The target is a DUF3347 domain-containing protein. Its binding site is made mostly of loops, with some strand residues, and mixes nonpolar and charged side chains.

Target sequence: MQGKKYIGLMAVAFTALVACNSNKQSTETKDTTVVAADTSLVSSLAFQDEKLQNIYAAYIKLKDQLVATKLETAKPAATELATALKGFEGCENAAAIAGKIAEAKDIKAQRAAFTDLNVEIIPVFKHAALTSGTIYVQHCPMANNGDGGDWLSSEKKIQNPYYGDEMMECGRVAEEIVAK

Starting minibinder, 72 residues: AKAKSKKAIKKLIKQMAKFLKKYAKEMAEAQKKPKGGKKGKKKLKKKLKQLEEDFEMMLKQLDKLKKKLQKN

The predicted pose of the binder on its target:
Amino acid sequence: MQGKKYIGLMAVAFTALVACNSNKQSTETKDTTVVAADTSLVSSLAFQDEKLQNIYAAYIKLKDQLVATKLETAKPAATELATALKGFEGCENAAAIAGKIAEAKDIKAQRAAFTDLNVEIIPVFKHAALTSGTIYVQHCPMANNGDGGDWLSSEKKIQNPYYGDEMMECGRVAEEIVAK
Amino acid sequence: AKAKSKKAIKKLIKQMAKFLKKYAKEMAEAQKKPKGGKKGKKKLKKKLKQLEEDFEMMLKQLDKLKKKLQKN
């Protein structure tokens, strides 16, 4: 019983393709796999308040669009974040700023508002009752014409949302928010 | 597309060089201005460490930008 026969590997890859084709609507419409991946990121992170898990997941989706310099896909991510923030008492200003990101006409305006969003949202997560995992507060000193810019990440690796590919690795871990 | 990218990289290198000079000045000034006894020295040491880390990171980014310019 040797696992070195390449026929088995090709059959597995072929089966994966067929599975995608035969269940296109479930995979595409619900995107439960993407929600489960966000839930996996959240399950490495747990908060006593489930609303914070939803806010964090939506925040990371938005941040990743800005890392990728994706103006149009950042808009629905920002809308999702605004909705999640409206459901959390005391985050009305942050929700309004997320709405500005959703309405912004270019990536520069989105990133400017993202700076303001982080001023409001980072203290929320610093004072949150994180029960599992670690959140990294990251900082790029070049952002905002040298005033600096912060953001949150689930990973130590620097992927810069203010510069994207222009300076992807501009940053450092400034703080760690650890579970208690 | 490459011509636009090369121009954008040159502009960013120029901005970074300007910012690195500002940071070097801030580090030099921080070393000259110890404030108050033990608390002041601890705060200064923390600030200098932070400035040095930021400076080192930016030097690495400058090197990467120069390499991108050579490839383009």

Every structure and binding effect described here comes from computational prediction, and none is measured.

Two binder helices face the site. On helix 1, Leu12, Met16 and Phe19 lie across a target patch that includes Pro141, Met142, Tyr163 and Met167. Helix 2 reaches from target Arg172, past Cys170, to the acidic Glu169 and Asp165. All substitutions are in the binder, and each round is compared with the reference, the best design so far.

## Round 1

Q: Is predicted binding lower or higher after L12F/D54Q?

A: Much lower, so the starting design remains the reference. There, binder Leu12 rests against target Tyr163, Glu166 and Met167, while binder Asp54 forms a salt bridge with target Arg172. The variant cannot be placed reliably. Either the bulkier ring or the missing charge could be responsible.

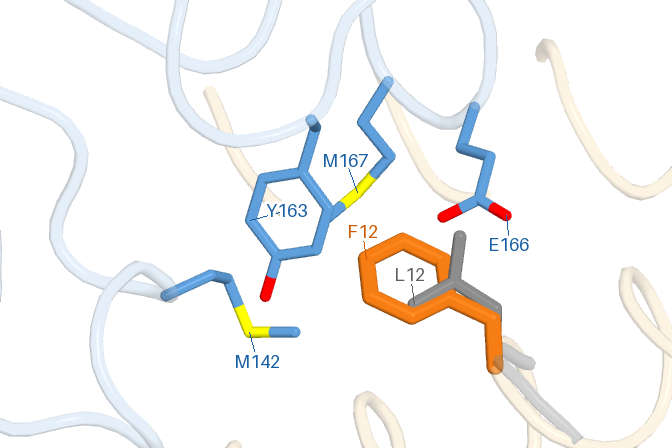
L12F overlaid on the reference pose near target Met142, Tyr163, Glu166 and Met167, with the old side chain gray, the new one orange and target residues blue. Dashes in these pictures mark polar contacts in a single prediction; the text follows the consensus of the predictions, so the two can differ.

## Round 2

Q: Before A8T/L12H/K68R goes on an order sheet, is it expected to hurt binding?

A: No, it is predicted to help, and this becomes the reference. Binder Thr8 reaches target Glu166, where alanine had no stable contact. His12 keeps leucine's packing against target Tyr163 and Met167 and hydrogen-bonds to Glu166. On helix 2, Arg68 bonds to the backbone of target Glu166 as well as Asp165. Binder Glu53 also gains a salt bridge to target Arg172. Better engagement of Glu166 plausibly contributes, but no substitution can be credited alone.

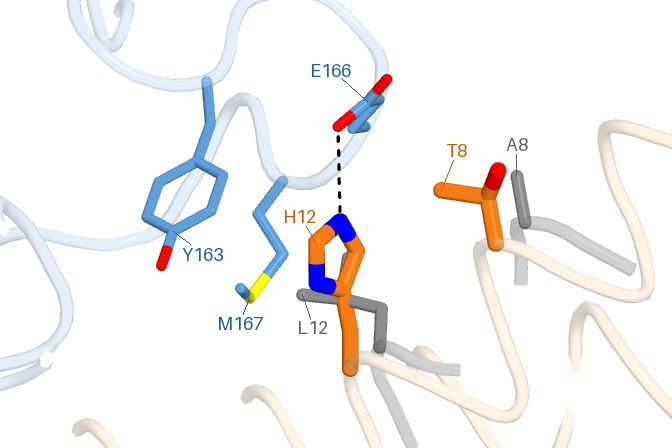
L12H and A8T beside target Tyr163, Glu166 and Met167.

## Round 3

Q: Is modelled binding better after D54Y/M57F/L65M, or not?

A: Not better. It is far worse, and the reference stays. Along helix 2, Asp54 originally pairs with target Arg172, Met57 covers target Pro141, Cys170 and Gly171, and Leu65 meets target Met167. No trustworthy pose emerges for the variant; the rings may crowd this surface, and tyrosine lacks the acid's charge.

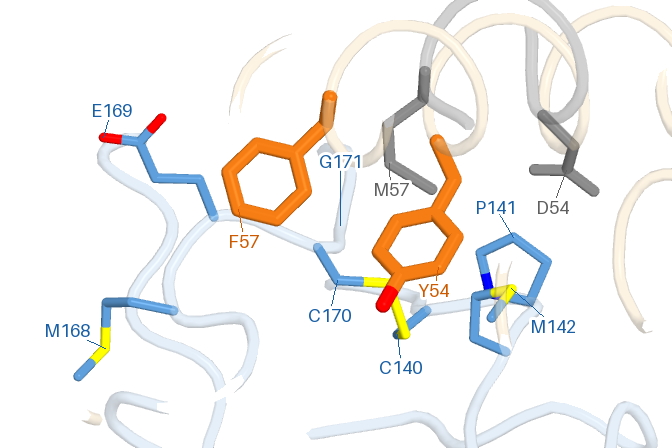
D54Y and M57F overlaid on the reference pose near target Pro141, Met142, Cys170 and Gly171.

## Round 4

Q: Does Y23I/Q50G/E53S lower or raise computed binding?

A: It lowers it, so the variant is dropped. Binder Ser53 only grazes target Arg172, losing glutamate's salt bridge, and the pose shifts. Binder positions 23 and 50 have marginal contact at most, before or after, although glycine could loosen helix 2.

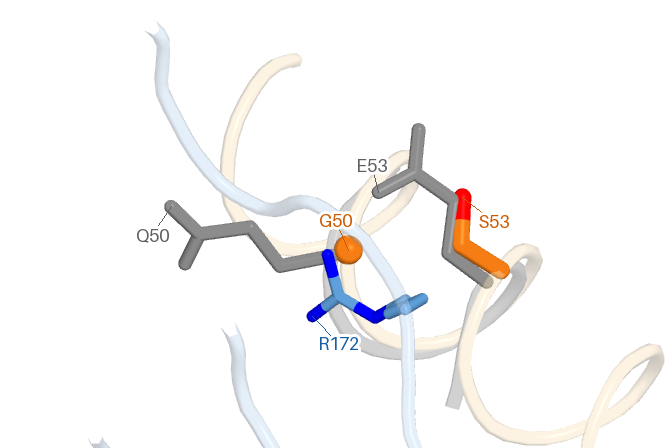
E53S and Q50G near target Arg172, with the old binder overlaid on the new pose.

## Round 5

Q: Is M58Y/K64N predicted to hurt binding?

A: Yes, severely, and the reference is kept. Its helix 2 places Met58 against target Pro141 and Met142, and Lys64 in a salt bridge with target Glu169. The variant has no dependable pose. Rigid tyrosine may fit less well than flexible methionine, and asparagine cannot supply lysine's charge.

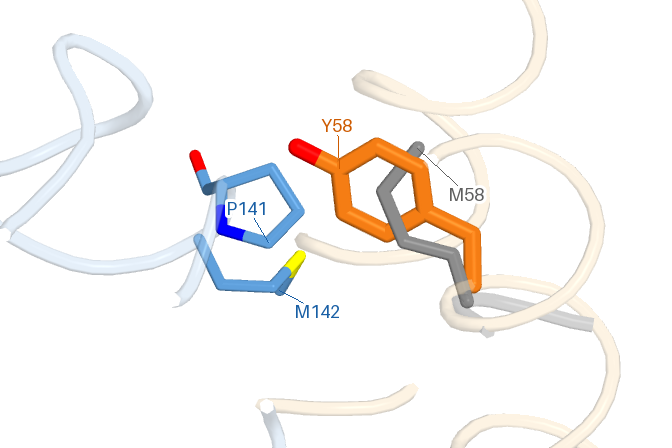
M58Y overlaid on the reference pose beside target Pro141 and Met142.

## Round 6

Q: After H12L/M16A/Q61A, is predicted binding better, or not?

A: No, it is much worse, and nothing carries forward. Binder Leu12 touches target Glu166 but loses histidine's hydrogen bond and its packing on target Tyr163 and Met167. Ala16 just brushes target Met142, whereas methionine lay against both Met142 and Met167. Ala61 gives up glutamine's hold on target Glu169 and Cys170. With losses on both helices and a shifted pose, the blame cannot be divided.

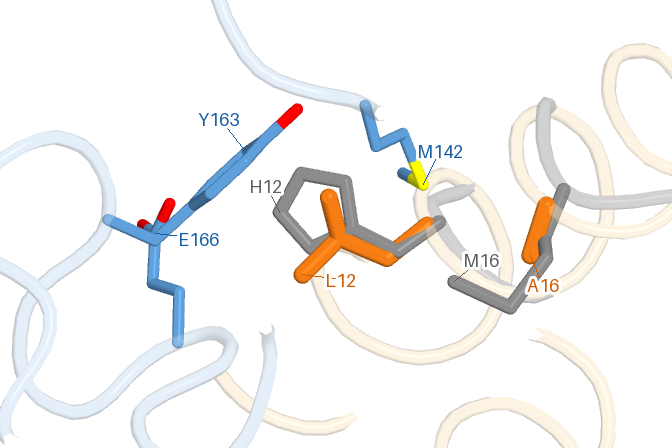
H12L and M16A near target Met142, Tyr163 and Glu166, with the old binder overlaid on the new pose.

## Round 7

Q: Is computed binding lower or higher with T8H/E53Q/R68H?

A: Far lower, leaving the reference in place. The substitutions replace binder Thr8 and Arg68, which both engage target Glu166, and neutralize binder Glu53 opposite target Arg172. Both ends of the interface may suffer, but the new pose is too uncertain to tell.

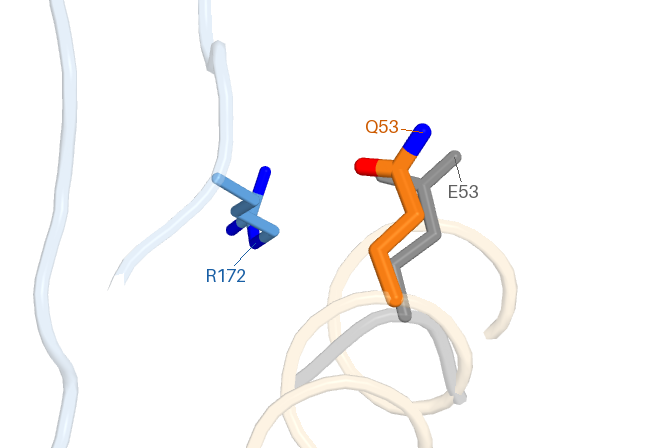
E53Q overlaid on the reference pose beside target Arg172.

## Round 8

Q: Before ordering M57V, should we expect it to hurt binding?

A: No, predicted binding improves, and Val57 joins the reference. Valine retains methionine's contacts with target Pro141, Cys170 and Gly171 and adds Arg172, although binder Gln15 eases away from target Met142. This lone substitution earns the credit. A compact, branched side chain probably fits here more neatly than a long one.

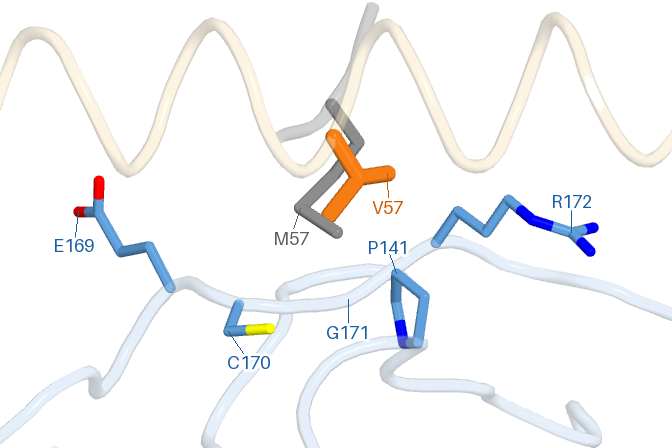
M57V among target Pro141, Glu169, Cys170, Gly171 and Arg172.

## Round 9

Q: Does E53Q/D54N/R68Y make modelled binding better, or not?

A: It makes it worse, so the reference holds. Binder Gln53 and Asn54 still reach target Arg172, but through hydrogen bonds instead of salt bridges. Binder Tyr68 loses arginine's bond to the target Glu166 backbone. This suggests that charge matters around Arg172, though position 68 may share the cost.

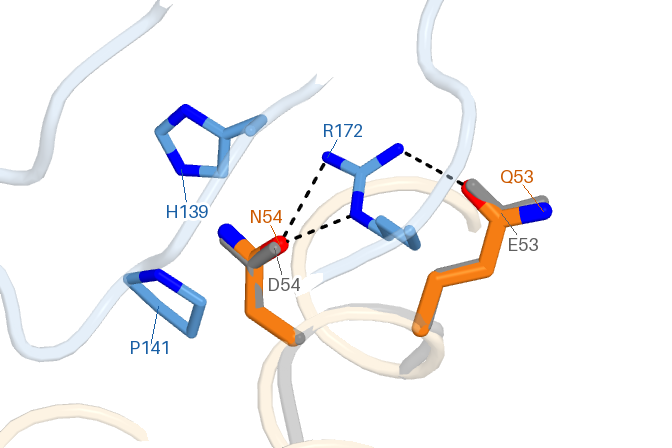
D54N and E53Q near target His139, Pro141 and Arg172.

## Round 10

Q: Is predicted binding lower or higher after Q15F/V57I?

A: Much lower, and neither substitution is kept. On helix 1, Phe15 packs against target Met142 and Asn145, which glutamine only skims. Binder Ile57 meets the same residues as valine. However, the pose moves, and packing is lost between binder Phe19 and target Asn145, and between binder Glu53 and target Arg172. Added bulk at either position may displace neighboring contacts.

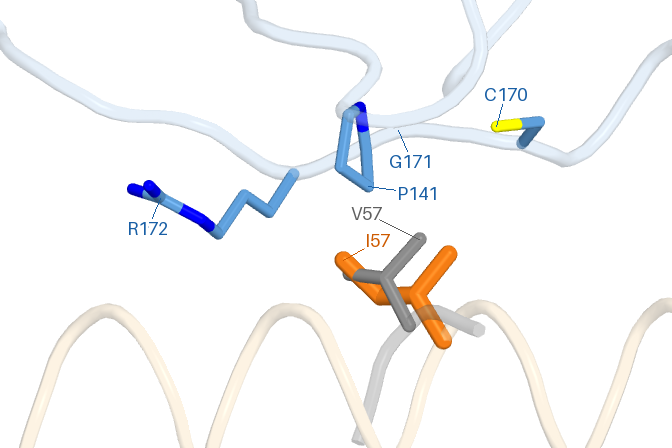
V57I beside target Pro141, Cys170, Gly171 and Arg172.

## Round 11

Q: Would Y23S/E53V/M58Y be expected to harm binding?

A: Yes, greatly, so the reference is unchanged. Binder Tyr23 is peripheral, but Val53 cannot replace glutamate's salt bridge to target Arg172, and Tyr58 again replaces the methionine lying on target Pro141 and Met142. As in round 5, no reliable pose results, casting suspicion on M58Y without isolating it.

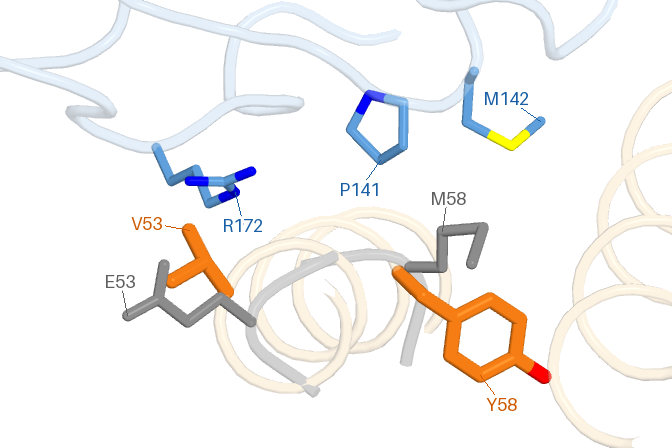
E53V and M58Y overlaid on the reference pose near target Pro141, Met142 and Arg172.

## Round 12

Q: Is computed binding better after Q50L/V57A/R68Q, or not?

A: Not better. It is far worse, and the variant is set aside. Binder Ala57 scarcely reaches target Gly171 and Arg172, apparently too small to fill valine's place. Gln68 loses the backbone bond to target Glu166, and binder His12 stops packing against target Tyr163. Binder position 50 stays marginal.

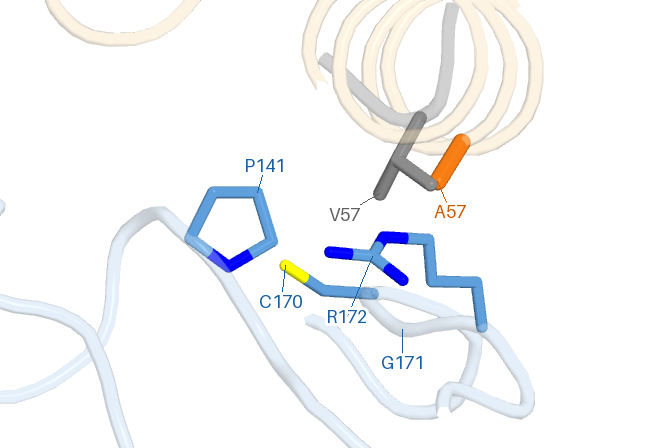
V57A beside target Pro141, Cys170, Gly171 and Arg172.

## Round 13

Q: Does predicted binding come out lower or higher with K4A/M16A?

A: Higher, making this the new reference. In a binder loop, Ala4 lightly touches target Glu166, where lysine had no lasting contact. Ala16 packs against target Met142 as methionine did, and binder Arg68 regains its backbone bond to target Asp165. These modest changes do not clearly explain the gain. M16A also appears in round 6, so that loss need not be its doing.

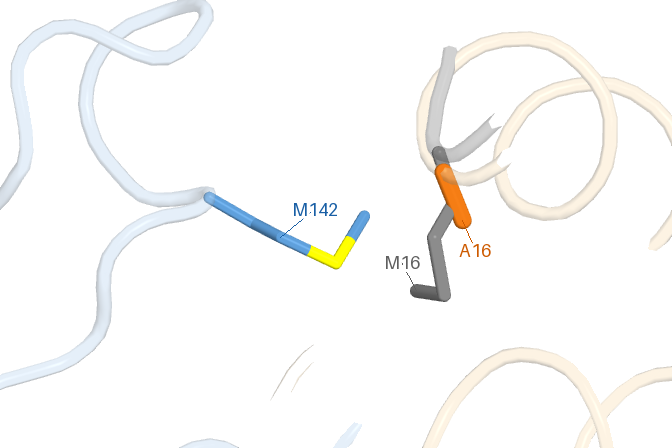
M16A beside target Met142, with the old binder overlaid on the new pose.

## Round 14

Q: Before G36N/Q61V is ordered, do the predictions say it hurts binding?

A: Yes, predicted binding suffers, and the reference stays. Binder loop position 36 has no stable target contact either way. Val61 preserves packing against target Met167 and Cys170 but cannot make glutamine's hydrogen bond to the Glu169 backbone. Binder Lys64 now merely touches Glu169, without a salt bridge. These polar losses are the likelier cause.

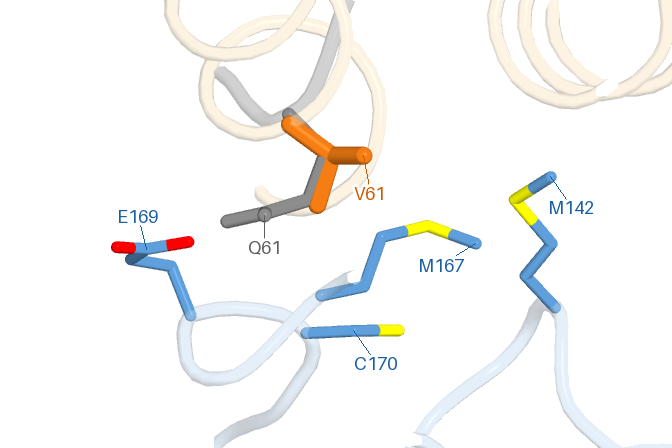
Q61V among target Met142, Met167, Glu169 and Cys170.

## Round 15

Q: With E53D/D54S/Q61Y, is modelled binding better, or not?

A: No, it is much worse, and the reference is retained. Facing target Arg172, one binder acid is shortened and the other removed, while a large ring replaces binder Gln61 beside target Met167, Glu169 and Cys170. Weaker charge pairing and crowding are plausible, but there is no credible pose to confirm either.

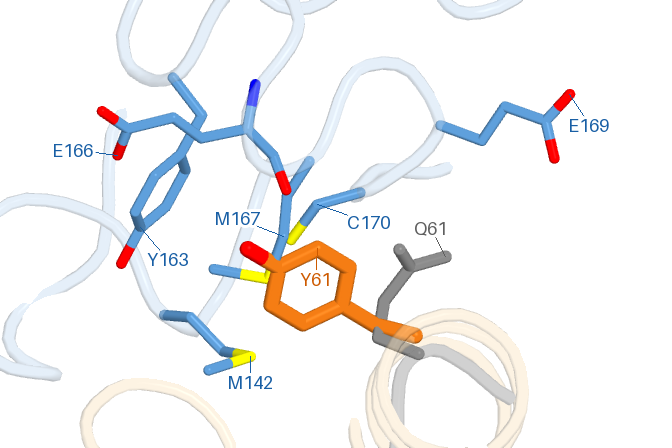
Q61Y overlaid on the reference pose near target Met167, Glu169 and Cys170.

## What this target wants

The best design is that of round 13, carrying K4A/A8T/L12H/M16A/M57V/K68R. It is predicted to bind far better than the start, with a confidently modelled interface.

Final sequence: AKAASKKTIKKHIKQAAKFLKKYAKEMAEAQKKPKGGKKGKKKLKKKLKQLEEDFEVMLKQLDKLKKRLQKN

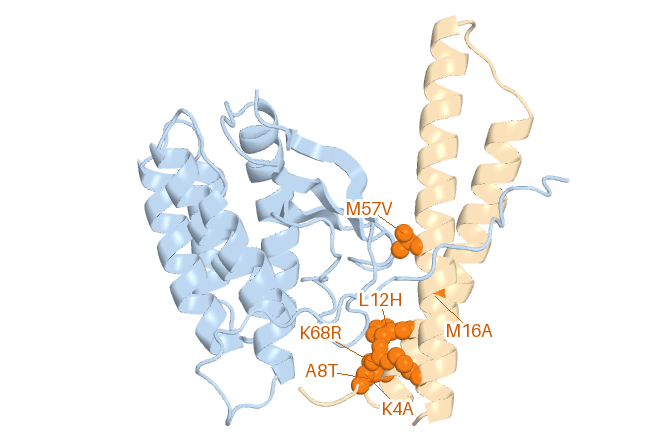
The final complex, with the target pale blue, the binder pale orange and side chains that differ from the start as orange spheres.

The predictions favor a closely fitted nonpolar center. The clearest evidence is at binder position 57, where valine outperforms methionine against target Pro141 and Cys170 through Arg172. Nearby, binder Ala16, Phe19 and Met58 surround target Met142, and binder Leu65 covers target Met167.

Around that center, they favor polar partners. Binder Glu53 and Asp54 offer acids to target Arg172, while binder Gln61 and Lys64 give target Glu169 a backbone hydrogen bond and a positive charge. Binder Thr8 packs against target Glu166, and binder His12 and Arg68 hydrogen-bond to it.

They disfavor designs that neutralize those acids, remove those hydrogen bonds, put aromatic rings at binder positions 57, 58 or 61, or exchange Val57 for alanine or isoleucine. These warnings all come from combined substitutions, so each is less certain than the preference for valine over methionine.